Designing a nanobody against a Sinobacterium AsnC family regulator

The surface this nanobody covers consists of an acidic stretch of helix, the loop after it and an adjoining strand. It belongs to an AsnC family transcriptional regulator from Sinobacterium. All structures and outcomes here reflect how a structure prediction model sees the interface, and none comes from the lab.

Target sequence: MSINSRLLVLLQQNSRATVTELASQLGVSRITVKEHMQRLEKEAIASYTVKLKDEITAQQVRALVLIAVDQGMMKQLSSQLRGIHSVVALHSISGEYDYAATLCADNTALLDQDIDRISETEGVLRTMTSVILSTKFSR

Starting nanobody: QVQLQESGGGLVQAGGSLRLSCKASGIVFSDYGMTWYRQAPGKERELVALIRRKGSINTVDSVKGRFTISRDNVQNTVYLEMNNLKPEDTAVYYCNARNPRAGLEYWGQGTQVTVSS

Predicted complex (target, then binder):
């Protein structure tokens, strides 16, 4: 593995690791680590963020919404769905449906409201919603 | 049995008015968005106006200001008020009920509107 690849793996395991710790683990100087980190931050790392504990996120409700779309409306639909705040991810998928959206809301009323907004968006032919009862793991 | 029953069509002189009604049975009406479509001879069916479950509306530009869609969730009826009618409004008008969340859609049989010059 390259130093960049190894450094990226270490940062994904602990993004708060010190330059000294990273240098020791990689067998290189602190300056080498800093140079490679600057390069990764320019070319590969979009952002640093936090993963919340399950206790905090357990209050939220989540759903998977499959969306069948009128093909004549596809290009504007993803832009319109981006405007719906509970939609945290949107995927183009193969099979019977055209999109899969992951929704996250503070309560079921807000979730239901945004599912309605999806279903009423021009070009949406049909939706199928599965409320996520629990998340067994995530990486 | 789901039924959408249109009424109120007929023959009217240009500049006149008509009110179309579509009464729904066999569905939970408040769960459906309601749409009026029309189809003129030799043309494809086109959307005229829609009203969503919670009352927001869209109306096509060609009838904006002349046609008004409304709904009565107590009577399970959607209306189309058509004013200042023109010969190009001549068509069969169809009522449509859609619930995309349930994957359900129903159509009425249509009512003829004829506008004479």
């Amino acid at each position: 593995m390259s130093i960049n690849s190894r450094l990226l793996v270490l940062l994904q395991q602990n993004s708060r690791a010190t330059v000294t710790e990273l240098a020791s683990q990689l067998g290189v100087s602190r300056i080498t680590v800093k140079e490679h980190m600057q390069r990764l931050e320019k070319e590969a790392i979009a952002s640093y963020t936090v993963k919340l504990k399950d206790e905090i996120t357990a209050q939220q409700v989540r759903a998977l919404v499959l969306i069948a779309v009128d093909q004549g409306m596809m290009k504007q639909l993803s832009s319109q769905l981006r405007g719906i705040h509970s939609v945290v991810a949107l995927h183009s998928i193969s099979g019977e449906y055209d999109y899969a959206a992951t929704l996250c809301a503070d309560n079921t009323a807000l979730l239901d409201q945004d599912i309605d907004r999806i279903s009423e968006t021009e070009g949406v032919l049909r939706t199928m919603t599965s409320v996520i009862l629990s998340t067994k793991f995530s990486r | 049995q789901v039924q959408l029953q249109e009424s109120g069509g007929g023959l009217v002189q240009a500049g006149g008015s008509l009110r179309l009604s579509c009464k729904a049975s066999g569905i939970v009406f408040s769960d459906y968005g309601m749409t009026w479509y029309r189809q003129a001879p030799g043309k494809e069916r086109e959307l005229v106006a829609l009203i969503r479950r919670k009352g927001s509306i869209n109306t096509v530009d060609s009838v904006k200001g002349r046609f008004t869609i409304s709904r009565d969730n107590v009577q399970n009826t959607v209306y189309l008020e058509m004013n200042n009618l023109k010969p190009e409004d001549t068509a069969v008008y169809y009522c449509n009920a859609r619930n995309p969340r349930a994957g359900l859609e129903y159509w009425g049989q249509g009512t003829q509107v004829t506008v004479s010059s």

Numbering runs sequentially along each chain, without an antibody scheme. Each round mutates the nanobody and compares it with the parent, the best design so far.

Problem: The starting design has no reliably modelled placement on the target. What does K54R in CDR2 do?

Solution: Predicted affinity increases, and the mutation is kept. R54 forms salt bridges with target D112 and D116 and rests against D116. Arginine retains lysine's charge, but its broader tip may bridge neighbouring carboxylates more readily.

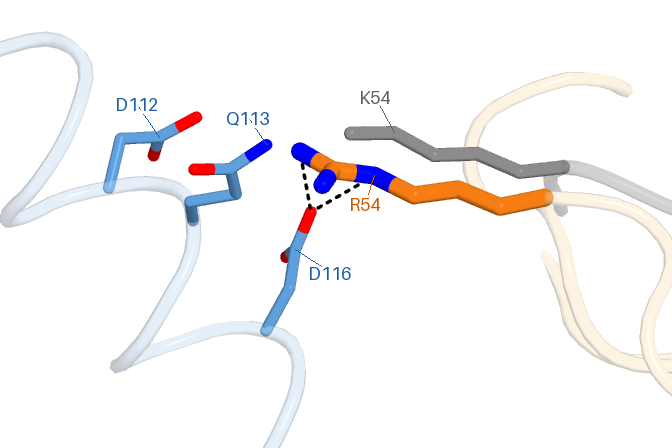
K54R with target D112, Q113 and D116, showing the old side chain in gray, the new in orange and the target's residues in blue. Dashes in these pictures mark polar contacts in a single prediction; some don't hold up in repeat predictions, and the text doesn't count them.

Problem: What follows from R53T, next door in CDR2?

Solution: The modelled interaction gets stronger, so T53 joins the parent. R53 had a salt bridge with target D116. Threonine instead lies against target E120, hydrogen bonding to it through both side chain and backbone. A short polar residue seems to fit better here.

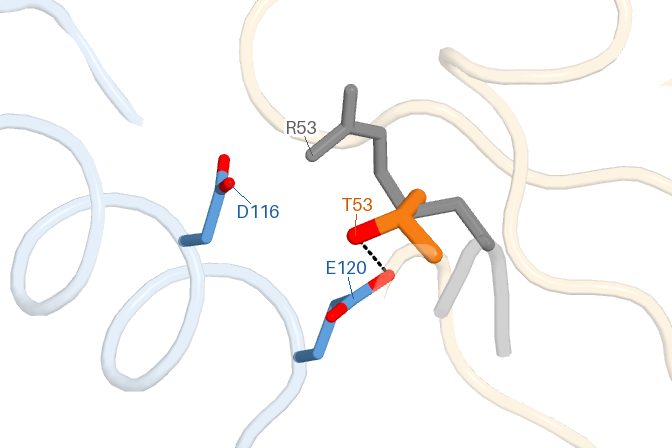
R53T with target D116 and E120.

Problem: How does R98K in CDR3 fare?

Solution: The predicted effect is negative, and R98 stays. Arginine hydrogen bonds to the backbone of target V124 and L125, while lysine reaches only V124. Binder R101 also loses its packing on target S119. These losses may explain the decline in this parent.

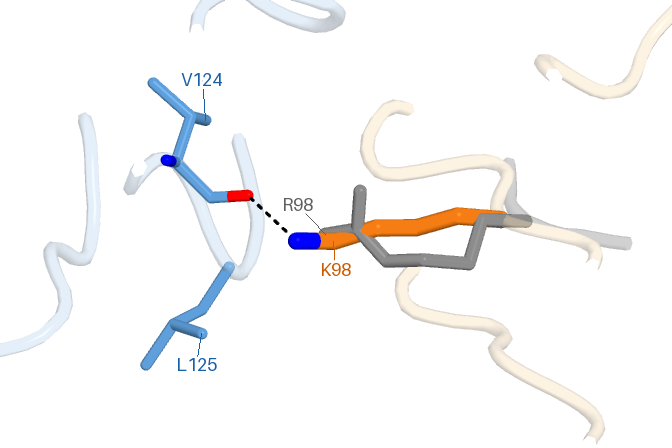
R98K with target V124 and L125.

Problem: What happens with P100A in CDR3?

Solution: The variant is expected to be a weaker binder and is set aside. P100 sits against target S119 and makes a backbone-to-backbone hydrogen bond with T127, whereas the alanine variant has no dependable placement. Proline's rigidity may help this parent hold its loop in shape.

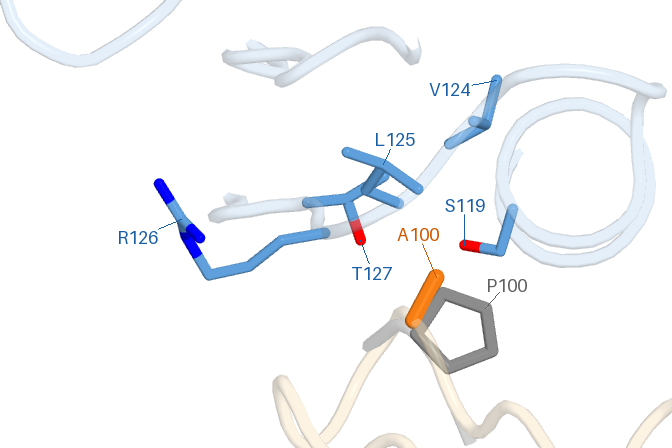
P100A with target S119 and V124 through T127.

Problem: What do T53N, R54Y, R98Y and R101K do together?

Solution: Predicted affinity decreases sharply, and the parent stands. The model cannot place this variant with confidence. In the parent, R54 and CDR3's R101 both pair with target D112 and D116, and R101 also leans on I115 and S119. All the replaced residues made contacts, so none can be blamed alone.

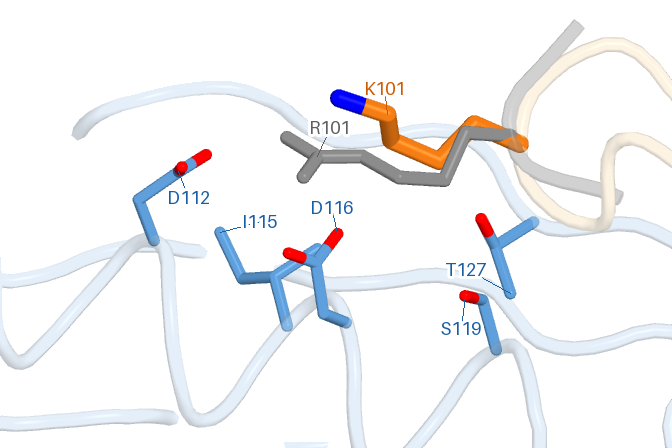
R101K laid onto the parent's pose, with target D112, I115, D116, S119 and T127.

Problem: What about P100Q?

Solution: The modelled interaction gets much weaker, so proline remains. No convincing complex replaces the one in which P100 met target S119 and T127. Glutamine may be too long for a spot so close to the target's backbone.

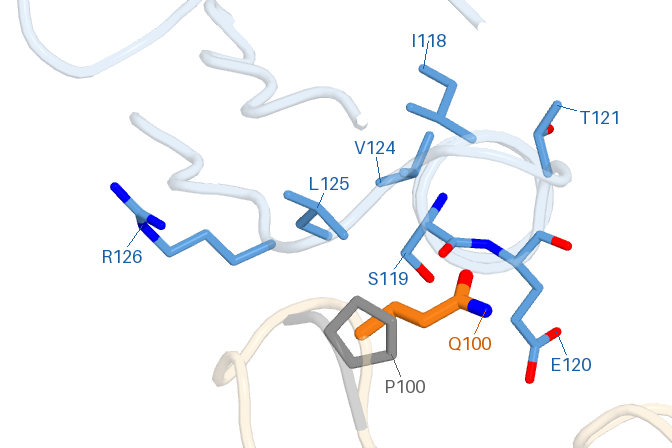
P100Q laid onto the parent's pose, with target S119, E120, V124 and R126.

Problem: What comes of combining T53I, R54D, R98P and R101S?

Solution: The set is predicted to diminish binding greatly and is dropped. Its binding position is uncertain. It removes the arginines paired with target D112 and D116, puts a negative charge near them, and strips the hydrogen-bonding side chains from binder positions 53 and 98. Any of these could contribute.

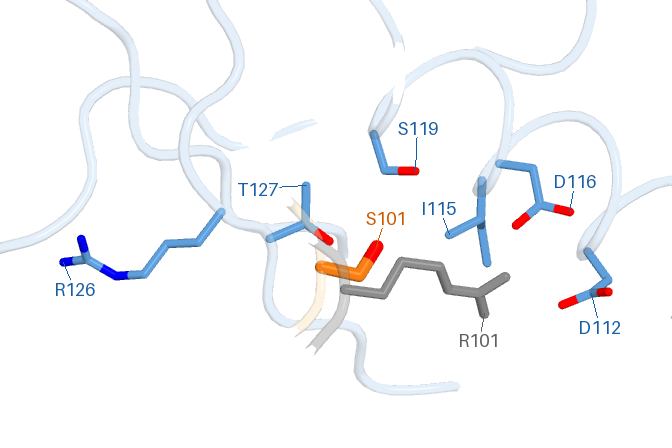
R101S laid onto the parent's pose, with target D112, I115, D116 and S119.

Problem: How does the parent respond to G33E in CDR1 along with T53N, R54S and P100Y?

Solution: The predicted effect is strongly negative, and nothing is retained. The model settles on no clear arrangement. Glutamate at 33 could repel target E120, and serine cannot make R54's salt bridges, but the combination hides each mutation's share.

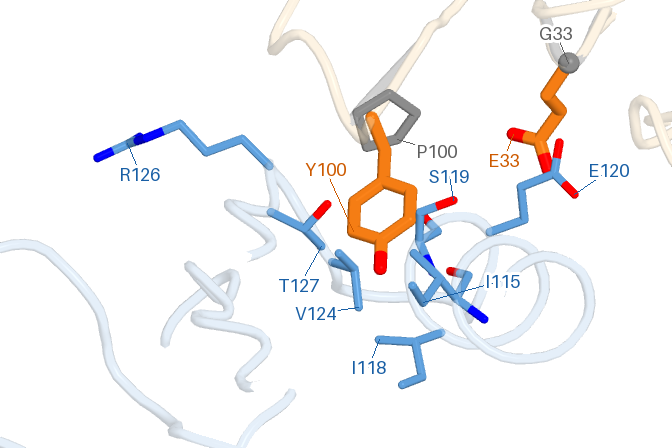
P100Y and G33E laid onto the parent's pose, with target S119, E120, V124 and T127.

Problem: What does P100Y do alone?

Solution: This is expected to be a far weaker binder, so P100 stays. Even without the other mutations, tyrosine leaves the complex poorly defined. Its ring probably cannot fit where proline meets target S119.

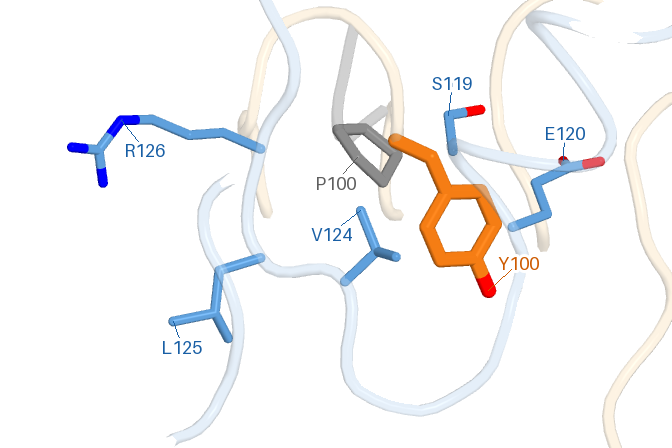
P100Y laid onto the parent's pose, with target S119, E120, V124, L125 and R126.

Problem: And P100L?

Solution: Predicted affinity decreases steeply, leaving the parent unchanged. Again no trustworthy placement emerges to preserve the contacts with target S119 and T127. Polar, aromatic and aliphatic replacements larger than proline all fare badly, which points to limited room.

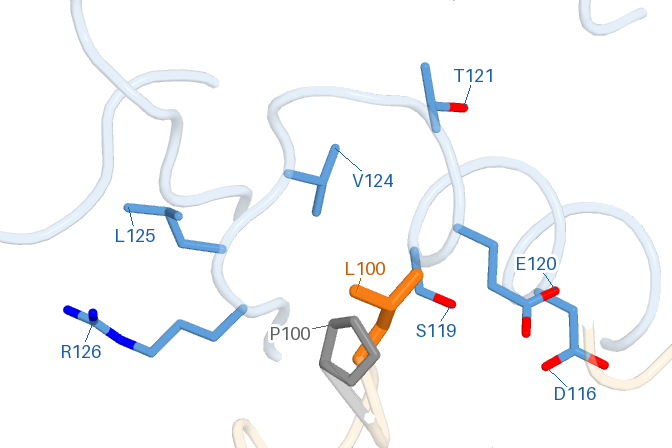
P100L laid onto the parent's pose, with target S119, E120, V124 and L125.

Problem: What is the effect of G33L in CDR1?

Solution: It is predicted to boost binding and is carried forward. Glycine only grazes target E120, whereas leucine packs against it. The added side chain probably fills a gap beside the glutamate without introducing a like charge.

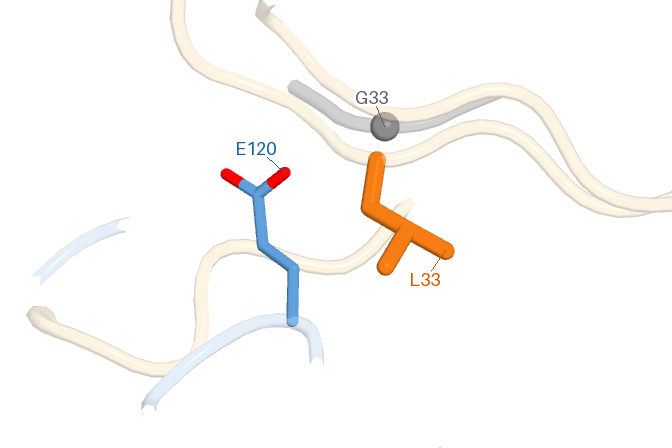
G33L with target E120.

Problem: How does R98G turn out?

Solution: The modelled interaction gets far weaker, and R98 is kept. Glycine has no side chain to take over the hydrogen bonds to the backbone of target V124 and L125, and the docking becomes uncertain. Extra loop flexibility may add to the cost.

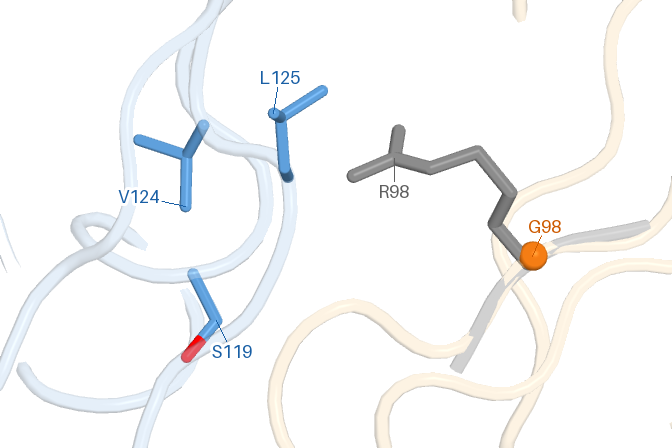
R98G laid onto the parent's pose, with target S119, V124 and L125.

Problem: What does P100A do now that the parent carries L33?

Solution: Predicted affinity increases, and A100 is adopted. Alanine keeps proline's contacts with target S119 and T127 and adds packing on R126. Binder framework residue L47 now meets target E122. Binder R98 trades its hydrogen bonds for packing on L125, and R54 stops packing on D116.

Only G33L separates this parent from the one where P100A was unfavorable. Perhaps L33 steadies the complex enough to make proline's rigidity unnecessary.

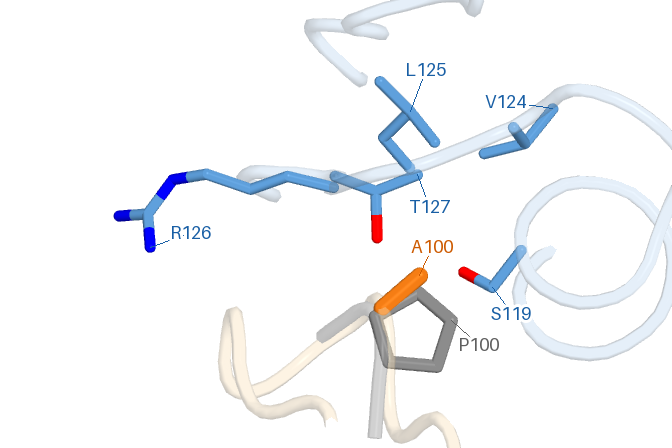
P100A with target S119 and V124 through T127.

Problem: What results from R52F in CDR2?

Solution: The predicted effect is heavily negative, so R52 remains. Phenylalanine still lies against target E120 but cannot make arginine's hydrogen bond to its backbone. Packing also disappears between binder L47, R98 and R101 and target E122, L125 and S119, respectively, suggesting a wider shift.

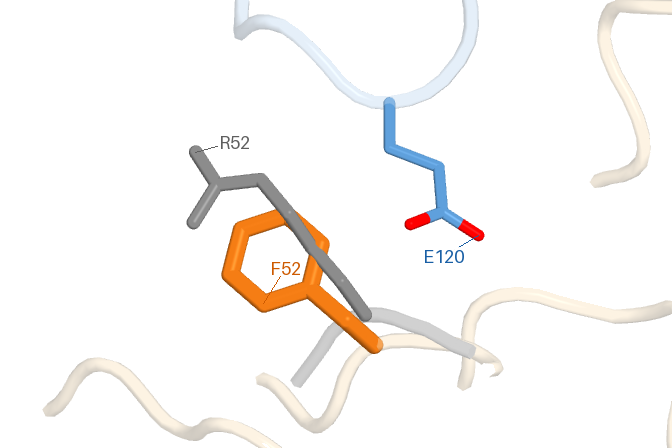
R52F with target E120.

Problem: What happens when R52K, R54L and N58D in CDR2 accompany A102S in CDR3?

Solution: The variant is expected to be a much weaker binder and is discarded. The model finds no firm placement. Leucine cannot keep R54's salt bridge with target D116, and aspartate at 58 could repel target E122, which N58 just brushes. Binder R52's hold on E120 may also suffer, while A102 had no stable contact. The causes cannot be separated.

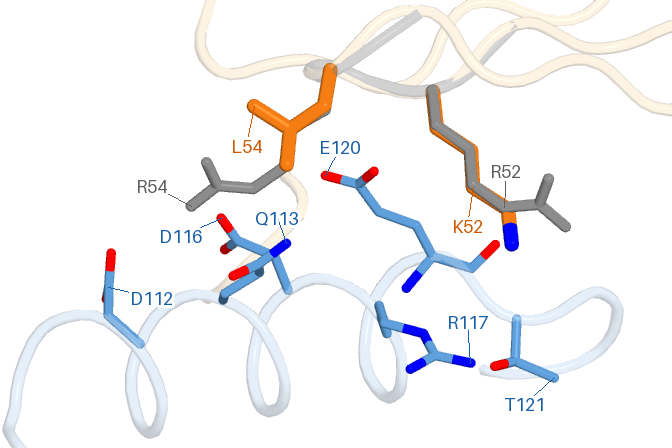
R52K and R54L laid onto the parent's pose, with target D112, Q113, D116 and E120.

Problem: What do V28T and D31R in CDR1 do together with R98K and E105N in CDR3?

Solution: The modelled interaction gets stronger, and all four are kept. K98 hydrogen bonds to the backbone of target V124, replacing arginine's packing on L125. Binder R101 gains a hydrogen bond to the backbone of target D112 but stops packing on S119, and R52 loses its bond to E120's backbone.

Binder positions 28, 31 and 105 make no lasting contact before or after, though a more positive net charge may suit this acidic surface. R98K was unfavorable alone in an earlier parent, and no single mutation can take the credit here.

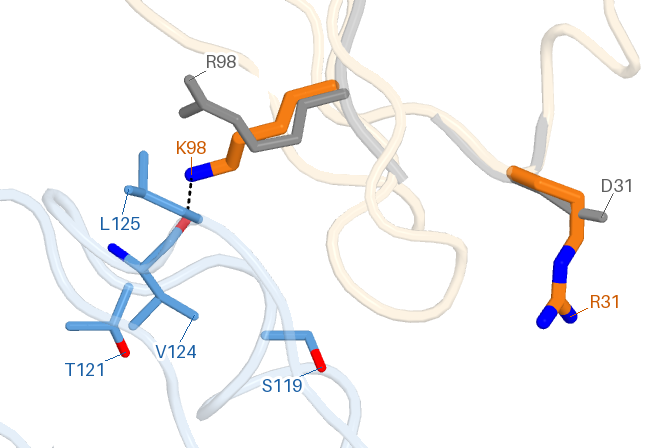
R98K and D31R with target S119, T121, V124 and L125.

This last variant is the best overall, with a confidently modelled interface and far stronger predicted binding than the start.

Final nanobody: QVQLQESGGGLVQAGGSLRLSCKASGITFSRYLMTWYRQAPGKERELVALIRTRGSINTVDSVKGRFTISRDNVQNTVYLEMNNLKPEDTAVYYCNAKNARAGLNYWGQGTQVTVSS

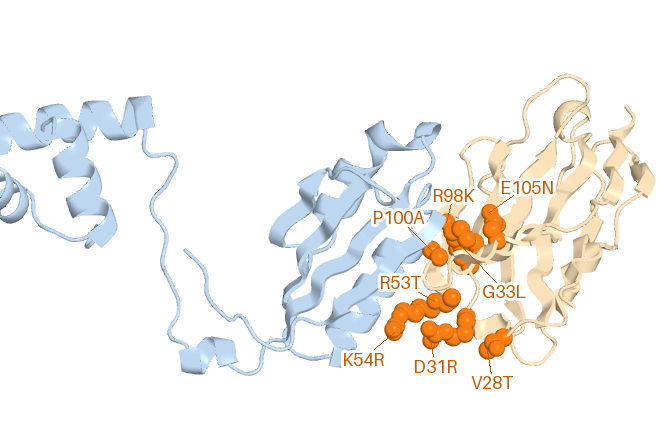
The whole final complex, with the target in pale blue, the binder in pale orange and side chains that differ from the start as orange spheres.

For this target, the predictions favor arginines at binder positions 54 and 101 to pair with target D112 and D116. Around target E120, they favor leucine at 33, a short hydrogen-bonding threonine at 53 and arginine at 52. In CDR3, they favor a long basic residue at 98 near target V124 and L125, and a small one at 100 that lets the backbone meet target T127, with alanine preferred once L33 is present.

They disfavor bulk at 100, glycine at 98 and phenylalanine at 52. Removing the charge at 54 or adding acids near the target's own also looks unfavorable, though that evidence comes only from combined mutations.